# Variants of a minibinder against a Mycobacteriales sulfotransferase

The target is a sulfotransferase family protein from Mycobacteriales.

Target sequence: MTAAMKEQGSSSESAAGGETPVGTAGVVAPPEARRAPVWERPVPGVGRAPLVWLLGVHGGAGASSLAHVLAPAADSHRRWPGVFERESPFVVLVARETIAGLTRAHDLLRQHRAGLAGPSEVLGLITVAARPGRMPVEIRRYRDVVGSLAGRMWQVPWHEEWMLVEPDQLPVWSPSDPPPQQKKRKLDPLQEVPHDVDELGASIIDLIREKVASSSHLEEEEDAR

Starting binder sequence: MLEEVLRVLAKYVKSKEKYEYLAEVFTEAFEEHKPFFEENMRKAYEEAGGDIEKLGEKMTKALADYIPAVADTIPVQLYHGKRRMGQ

Computed backbone of the complex, before any changes:
């Protein structure tokens, strides 16, 4: 006798409604005023088909600069992609390493977990340094808390040279690029991406490849025989 | 290149329905990246300034960017399609 246990582990709660979705127990959606809107049409202005959307959680998060730097990425303009037509469903959030930035990232992660962000899938969170030097302890601690909800975490440290130019002047990273060499200490940081950005880009692409491969494996079992 | 890929797909994909779907996905992936490939080839020609070695290096880079971009796009499009079709 197979216990047709309804996958209702979270619905065991009878708190008047108990409508908290399975897998989001204890995660409360942010107030509506702190949510990001969902695109109701394809994200405008993309020149090439991105593999991943960068969603800046606030103005000045660095999403547009990173979208230029990472060739497979595109800026979603602070809205959740609606995943129309053949748009990629994958999103990475981008936030400055400030309490306000991390709070906004936390809000949007909660929004997504609550099912209020449309059909996209969150891969993780990029945090971008807000100052030169080490991340303050308070920021690091809060980042760890937010990271427990985000899944994958990436960091872009301070790159002062990037602040001195418009995004379209920044170097571009492609998945086919060779890894940066240690002998590149003489290279203009506006000519070639830093090691941290190269590793971040490769990591995101690898995660996407893993996700799509896992889905294909399940399809093979269905197609067996 | 696309035509050759489609011919190979037709050789191995028995279902007409699956073939037409895959053919559409492959075609769109190539076409979505084609303008950037063409622009990068144009830039390669201009920047090489008649230097055959530079031309070769830059055009190789353009191909090295184009083909993997298409190859990564196709699985993502198939992943998306499965979700829309109710998997």
């Amino acid at each position: 006798m197979t216990a047709a246990m309804k996958e209702q582990g979270s619905s065991s709660e009878s708190a008047a409604g108990g409508e908290t979705p399975v897998g989001t127990a204890g995660v409360v959606a942010p107030p509506e005023a702190r949510r990001a809107p969902v695109w109701e049409r394809p994200v405008p202005g993309v020149g090439r088909a991105p593999l991943v959307w960068l969603l800046g959680v606030h103005g000045g998060a660095g999403a547009s600069s990173l979208a230029h730097v990472l060739a497979p990425a595109a800026d979603s303009h602070r809205r959740w992609p609606g995943v129309f037509e053949r748009e990629s469903p994958f999103v990475v959030l981008v936030a400055r390493e400030t309490i306000a930035g991390l709070t906004r990232a936390h809000d949007l992660l909660r929004q997504h977990r609550a099912g209020l962000a449309g059909p996209s899938e969150v891969l993780g969170l990029i945090t971008v340094a807000a100052r030169p030097g080490r991340m303050p302890v308070e920021i690091r601690r809060y980042r760890d808390v937010v990271g427990s909800l985000a899944g994958r975490m990436w960091q872009v440290p301070w790159h002062e040279e990037w602040m001195l130019v418009e995004p379209d002047q920044l170097p571009v990273w492609s998945p086919s690029d060779p890894p940066p060499q240690q002998k590149k200490r003489k290279l203009d940081p506006l000519q070639e991406v830093p090691h941290d950005v190269d590793e971040l880009g490769a990591s995101i692409i690898d995660l996407i490849r893993e996700k799509v491969a896992s889905s294909s494996h399940l399809e093979e079992e269905e197609d067996a025989r | 290149m696309l035509e050759e890929v489609l011919r190979v797909l037709a050789k191995y994909v028995k279902s007409k329905e699956k073939y037409e779907y895959l053919a559409e996905v492959f075609t769109e992936a190539f076409e979505e990246h084609k303008p950037f490939f063409e622009e990068n080839m144009r830039k390669a020609y201009e920047e090489a300034g008649g230097d055959i070695e530079k031309l070769g290096e830059k055009m190789t880079k353009a191909l090295a960017d184009y083909i993997p971009a298409v190859a990564d796009t196709i699985p993502v499009q198939l992943y998306h399609g499965k979700r829309r079709m109710g998997q």

All structures and outcomes here are computed predictions, and none comes from an experiment.

1. The starting design is the first reference, the design that is edited and used for comparison. Its D72, in helix 3, rests against target L51 and forms a salt bridge with target R209. Is predicted binding enhanced by the D72P variant? Prediction: No, greatly diminished. The variant has no reliable placement on the target. Proline removes the charge and cannot donate a backbone hydrogen bond, so a distorted helix 3 is a likely cause.

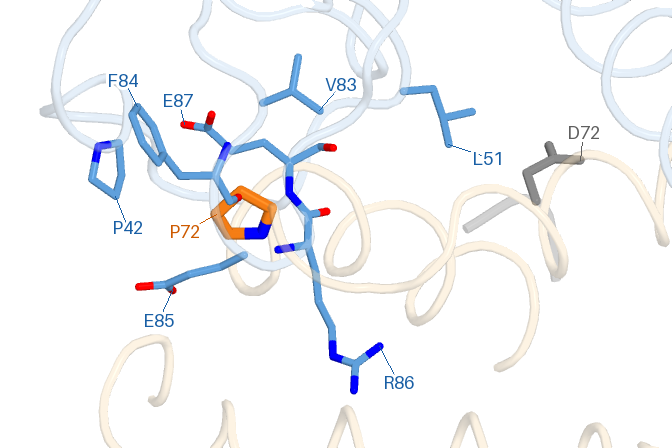
D72P overlaid on the reference pose near target L51 and R86, with the old side chain gray, the new one orange and target residues blue. The close-ups each come from a single predicted structure, whose polar contacts are dashed; only those that persist from model to model count as bonds in the text.

2. Binder E24, in helix 2, forms a salt bridge with target R86. Binder R83, in helix 3, forms another with target E121 and hydrogen-bonds to the backbone of target P119. Is E24W with R83N expected to be affinity-enhancing, affinity-reducing or affinity-neutral? Prediction: Strongly affinity-reducing. No dependable bound arrangement emerges. Both new side chains are uncharged, so the lost charge pairs may be responsible, though the two effects cannot be separated.

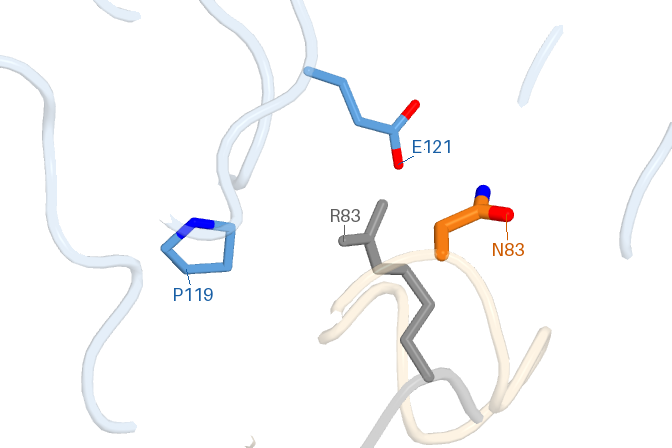
R83N overlaid on the reference pose, with target P119 and E121.

3. Binder Y79, in helix 3, nestles among target P89, F90, E121, V212 and S215 and hydrogen-bonds to that glutamate. Is Y79L a good or a bad idea for modelled binding? Prediction: A bad idea; binding drops sharply. The binder's position becomes uncertain. Leucine is hydrophobic, but it probably cannot span this patch as the ring does, and it has no hydroxyl to offer target E121.

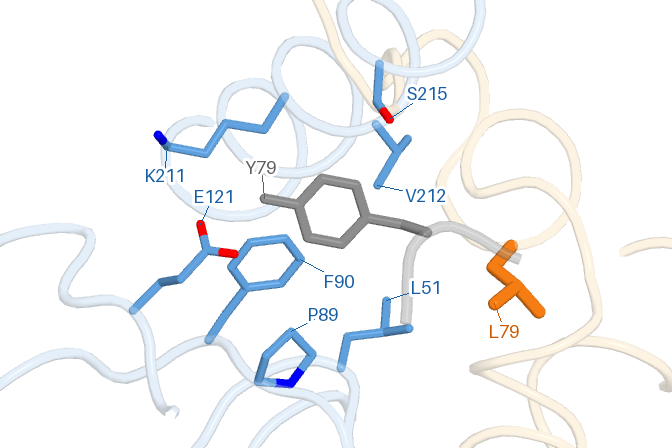
Y79L overlaid on the reference pose, among target P89, F90, E121, V212 and S215.

4. D72Y puts an aromatic ring in place of the binder aspartate that touches target L51 and pairs with target R209. Is this variant predicted to improve on the reference? Prediction: No, it is roughly equal, and D72 stays. The tyrosine lies against target L51, P175, I205 and R209. Binder K61 loses its salt bridge to target D177, while binder D65 leaves target S176 and D177 to pair with target R48. Broader packing may offset the lost polar contacts, suggesting that a charge at binder position 72 is replaceable.

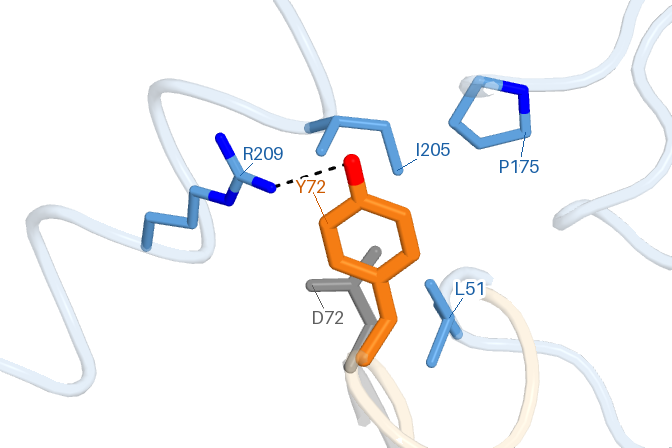
D72Y with target L51, P175, I205 and R209.

5. Binder V25, in helix 2, only grazes target R86. Does V25L enhance predicted binding? Prediction: No, it is essentially unaltered, and the edit is set aside. The leucine makes no lasting contact with the target, so this conservative swap probably lies too far toward the edge of the interface to matter.

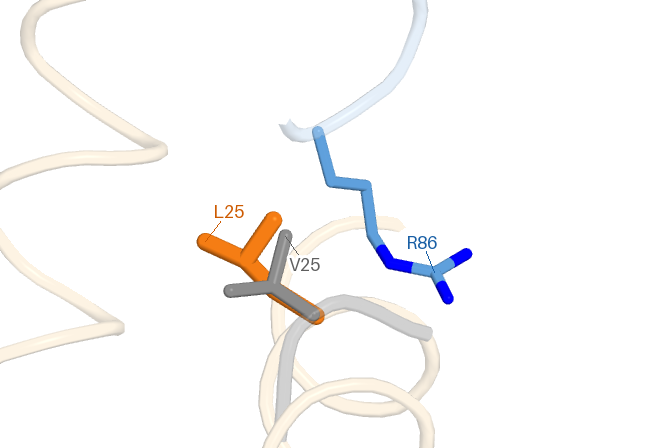
V25L with target R86.

6. Binder H33, in helix 2, brushes target R48 and A49, while binder Y79 fills the patch around target F90, E121 and V212. How should the expected effect of H33N with Y79L be categorised: affinity-enhancing, affinity-reducing or affinity-neutral? Prediction: Strongly affinity-reducing. The complex cannot be modelled with confidence. Y79L causes a large drop alone and could account for this one, leaving the effect of H33N unknown.

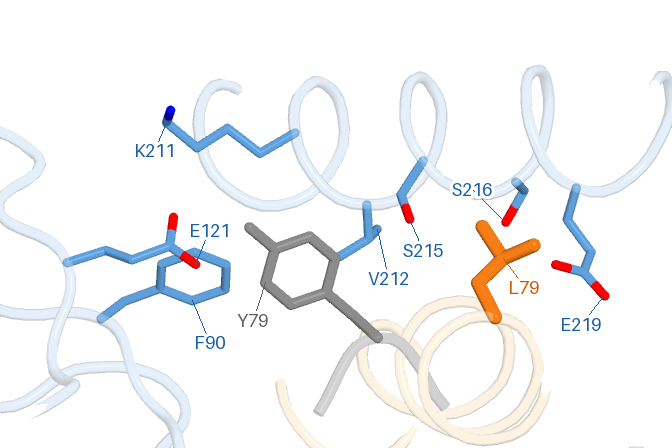
Y79L overlaid on the reference pose, near target F90, E121, V212, S215 and E219.

7. In helix 3, binder D65 hydrogen-bonds to target S176 and sits near the like charge of target D177. Binder V76 presses against target S88 and F90. Is D65N with V76S a good or a bad idea for modelled binding? Prediction: A bad idea; binding falls steeply. No trustworthy pose results. A small, polar serine is plausibly a poor partner for the ring of target F90, but D65N may also contribute.

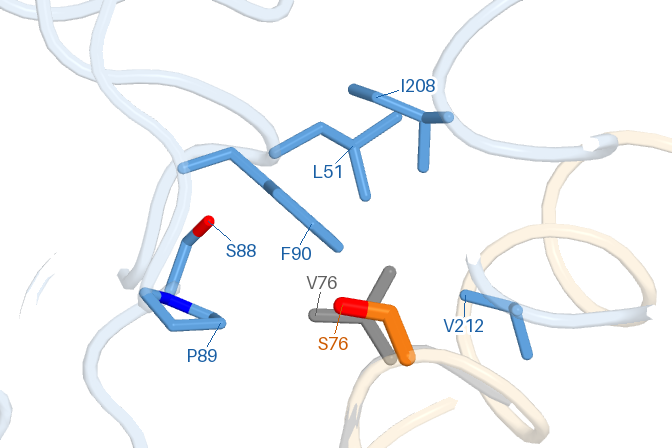
V76S with target L51, S88, P89, F90, I208 and V212.

8. Binder Q77, in helix 3, lies along target R86 and hydrogen-bonds to its backbone, while binder D65 bonds to target S176. Would D65K with Q77N be predicted to improve on the reference? Prediction: No, it is a large step backward. The bound geometry is unresolved. Asparagine keeps the amide but is one carbon shorter and may fall short of the target backbone. The charge reversal at binder position 65 could also be responsible.

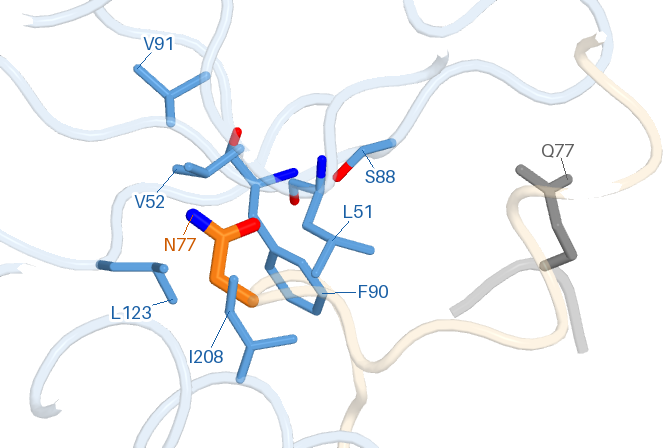
Q77N overlaid on the reference pose, near target L51, S88, F90 and I208.

9. Y79Q puts a flexible amide in place of the binder ring that contacts target P89, F90, E121, V212 and S215. Is predicted binding enhanced? Prediction: No, greatly diminished. The binder finds no convincing seat. Glutamine can hydrogen-bond and leucine can pack, yet neither stands in for tyrosine. The site therefore seems to need a broad aromatic surface, perhaps together with the hydroxyl.

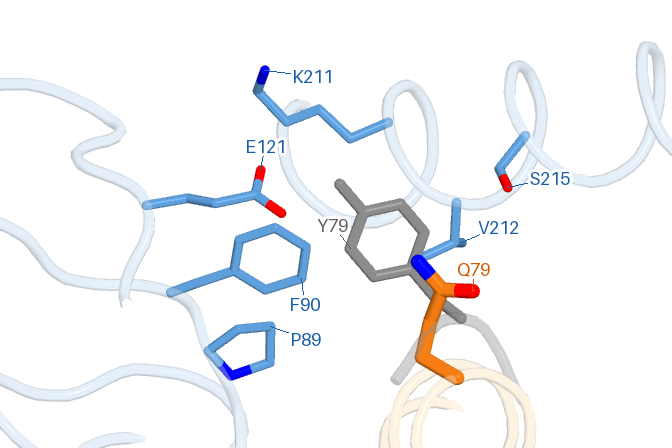
Y79Q overlaid on the reference pose, among target P89, F90, E121, V212 and S215.

10. Binder T73, in helix 3, makes only glancing contact with target L51. Is T73Q expected to be affinity-enhancing, affinity-reducing or affinity-neutral? Prediction: Strongly affinity-reducing. No reliable complex emerges, and the threonine's slight contact does not explain so large a loss. One possibility is that the longer glutamine fits poorly between the two proteins.

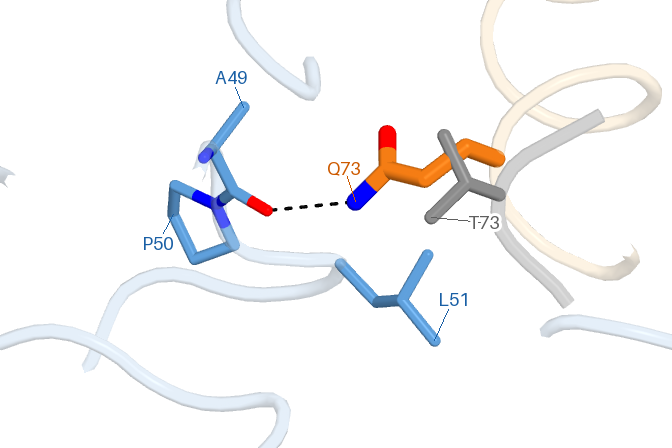
T73Q with target A49, P50 and L51.

11. In helix 3, binder T60 has no stable target contact, whereas binder H80 touches target V83 and R86 and hydrogen-bonds to the backbone of target E85. Is T60V with H80V a good or a bad idea for modelled binding? Prediction: A bad idea; binding is much weaker. The variant's placement is uncertain. Valine's side chain cannot hydrogen-bond to the target loop, which makes H80V the likelier cause, although neither edit is tested alone.

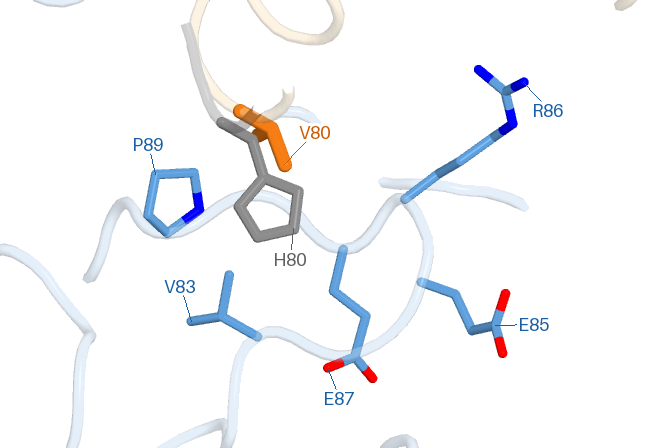
H80V with target V83, E85, R86, E87 and P89.

12. H33E with H80N replaces two binder histidines, one skimming target R48 and A49 and the other contacting target V83, E85 and R86. Is this variant predicted to improve on the reference? Prediction: Yes, it is a large improvement, and both edits carry forward into the new reference. Binder E33 forms a salt bridge with target R48, while binder N80 hydrogen-bonds to the backbone of target E87 and rests on target P89. Target R86 also trades its salt bridge with binder E24 for one with binder E32. An acid plausibly suits the nearby arginine, and a compact amide the loop backbone, but the credit belongs to the pair.

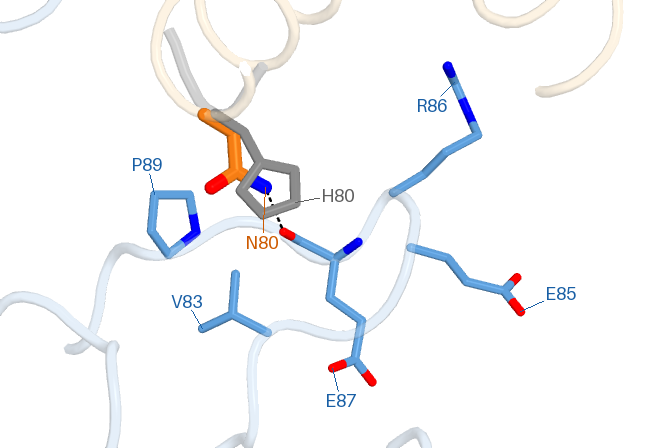
H80N with target V83, E85, R86, E87 and P89.

13. Binder P68 sits within helix 3 and has no persistent contact with the target. Is predicted binding enhanced by P68I? Prediction: Yes, enhanced, and this variant becomes the reference, keeping H33E and H80N. The isoleucine meets target S176. Binder K61 now packs against target D177, and binder D65 is no longer close to that like charge. The gain may come from added packing, from a more regular helix without proline, or from both.

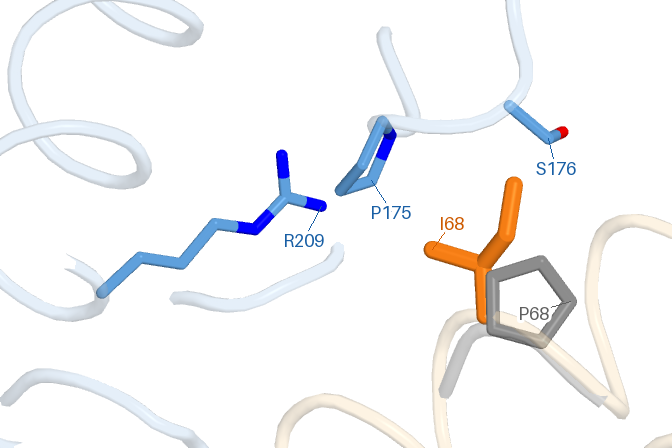
P68I with target P175, S176 and R209.

14. Binder K61, in helix 3, hydrogen-bonds to target S176 and lies against target D177 in a salt bridge. Is the charge reversal K61E expected to be affinity-enhancing, affinity-reducing or affinity-neutral? Prediction: Affinity-neutral, so the reference keeps K61. The glutamate holds no regular contact with the target. The lysine's interactions apparently add little, as is common for surface charge pairs that compete with water.

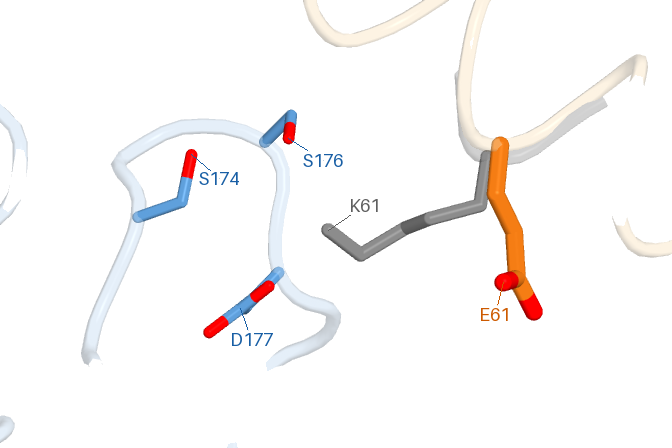
K61E with target S174, S176 and D177.

15. Binder T73 now lightly touches target L51 and R86, and binder Q87, in the terminal loop, grazes target P119. Is T73D with Q87M a good or a bad idea for modelled binding? Prediction: Neither, really. Binding holds steady, and neither edit is kept. Binder D73 gains a salt bridge with target R86, the methionine makes no lasting contact, and binder K61 loses its packing against target D177. The short aspartate may fit more easily than glutamine, though the reference differs between those variants and Q87M also clouds the comparison.

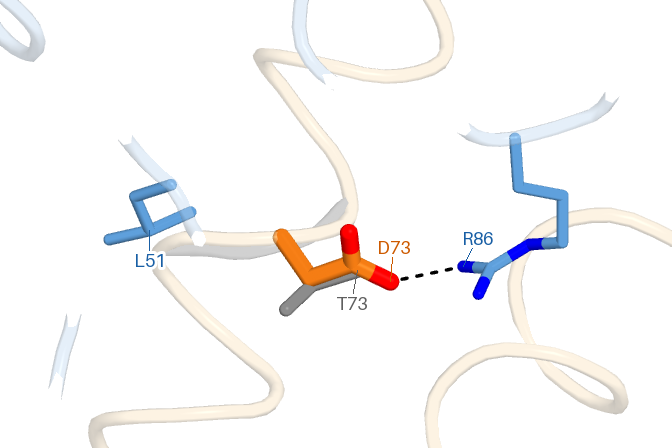
T73D with target L51 and R86.

16. Binder F36, in helix 2, lies over target G47 and R48, while binder D72 contacts target L51 and R209. Would F36D with D72E be predicted to improve on the reference? Prediction: No, it is a large step backward. Binder D36 forms a salt bridge with target R48, and binder E72 keeps both partners of the aspartate it replaces. Binder E32 gains contacts with target R48 and A49, as does binder I68 with target P175, but binder P75 comes off target V212. The new contacts may fail to make up for the missing ring, or the longer glutamate may shift helix 3.

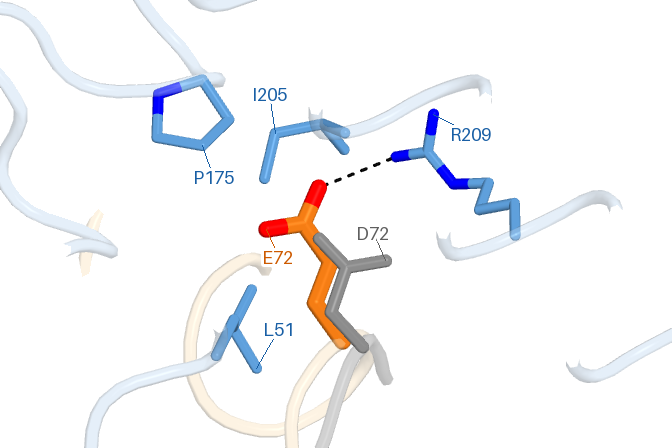
D72E with target L51, P175, I205 and R209.

17. F36L puts an aliphatic side chain where the binder's ring covers target G47 and R48, and D72E lengthens the acid beside target L51 and R209. Is the pair expected to be affinity-enhancing, affinity-reducing or affinity-neutral? Prediction: Strongly affinity-reducing. Binder L36 touches target R48 but not G47, and binder E72 retains the aspartate's partners. Binder E32 and E33 add packing against target R48, and the former also bonds to the backbone of target A49. These contacts do not readily explain the drop. This variant and the previous one both remove F36 and introduce E72, so either change could be responsible.

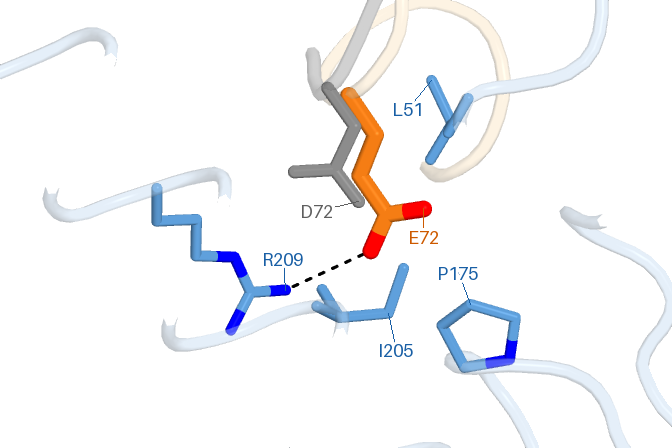
D72E beside target L51, P175, I205 and R209.

18. Binder Y45, in helix 2, makes no sustained contact with the target. Does Y45L enhance predicted binding? Prediction: No, it is essentially unaltered, and the reference stands. The leucine does not engage the target either, which probably explains why losing this ring matters so little.

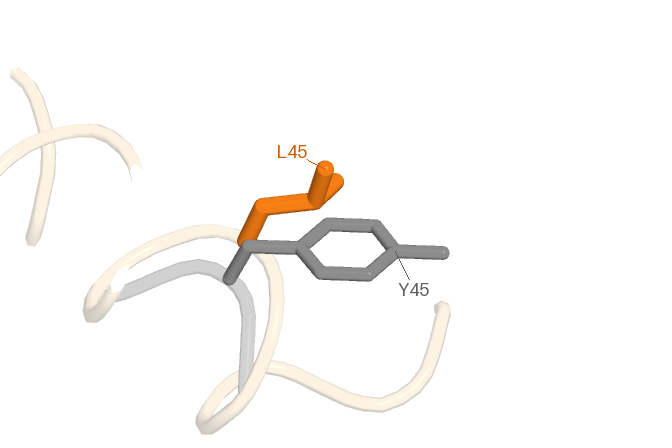
Y45L, with no target residue close enough to be drawn.

The best design overall is variant 13, which carries H33E, P68I and H80N. It is predicted to bind far better than the starting design, and its interface is modelled with confidence.

Final binder sequence: MLEEVLRVLAKYVKSKEKYEYLAEVFTEAFEEEKPFFEENMRKAYEEAGGDIEKLGEKMTKALADYIIAVADTIPVQLYNGKRRMGQ

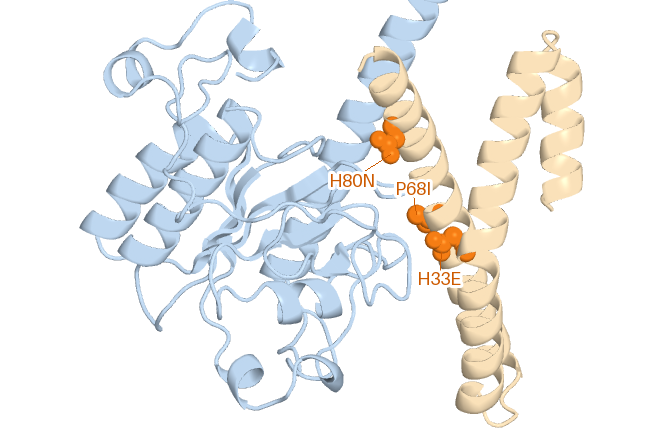
The whole final complex, with the target pale blue, the binder pale orange and the side chains changed by H33E, P68I and H80N as orange spheres.

The predictions favor a binder whose helix 3 carries most of the interface. The clearest requirement is binder Y79, with its ring against target P89, F90 and V212 and its hydroxyl bonded to target E121. Binder P75 and V76 extend this nonpolar packing, binder Q77 and R84 hydrogen-bond to the backbone of the target loop around R86, and binder R83 pairs with target E121. The case for keeping V76, Q77 and R83 rests on their contacts and on paired edits, while P75 and R84 are untested.

On helix 2, the favored design offers acids to the target's arginines: binder E28 and E32 to target R86, and binder E33 to target R48, which binder F36 also covers. The largest predicted gain comes from E33 together with a small amide at binder position 80, and isoleucine in place of proline at position 68 adds to it. Binder position 72 accepts aspartate or tyrosine, and the edits tried at positions 25, 45 and 61 make little difference.

In the binder, the predictions argue against proline at 72, glutamine at 73, and leucine or glutamine at 79. They also disfavor replacing F36 while lengthening D72 to glutamate and, less certainly, valine at 80. An added salt bridge does not by itself ensure better predicted binding, so new charge pairs are best sought with the aromatic packing left intact.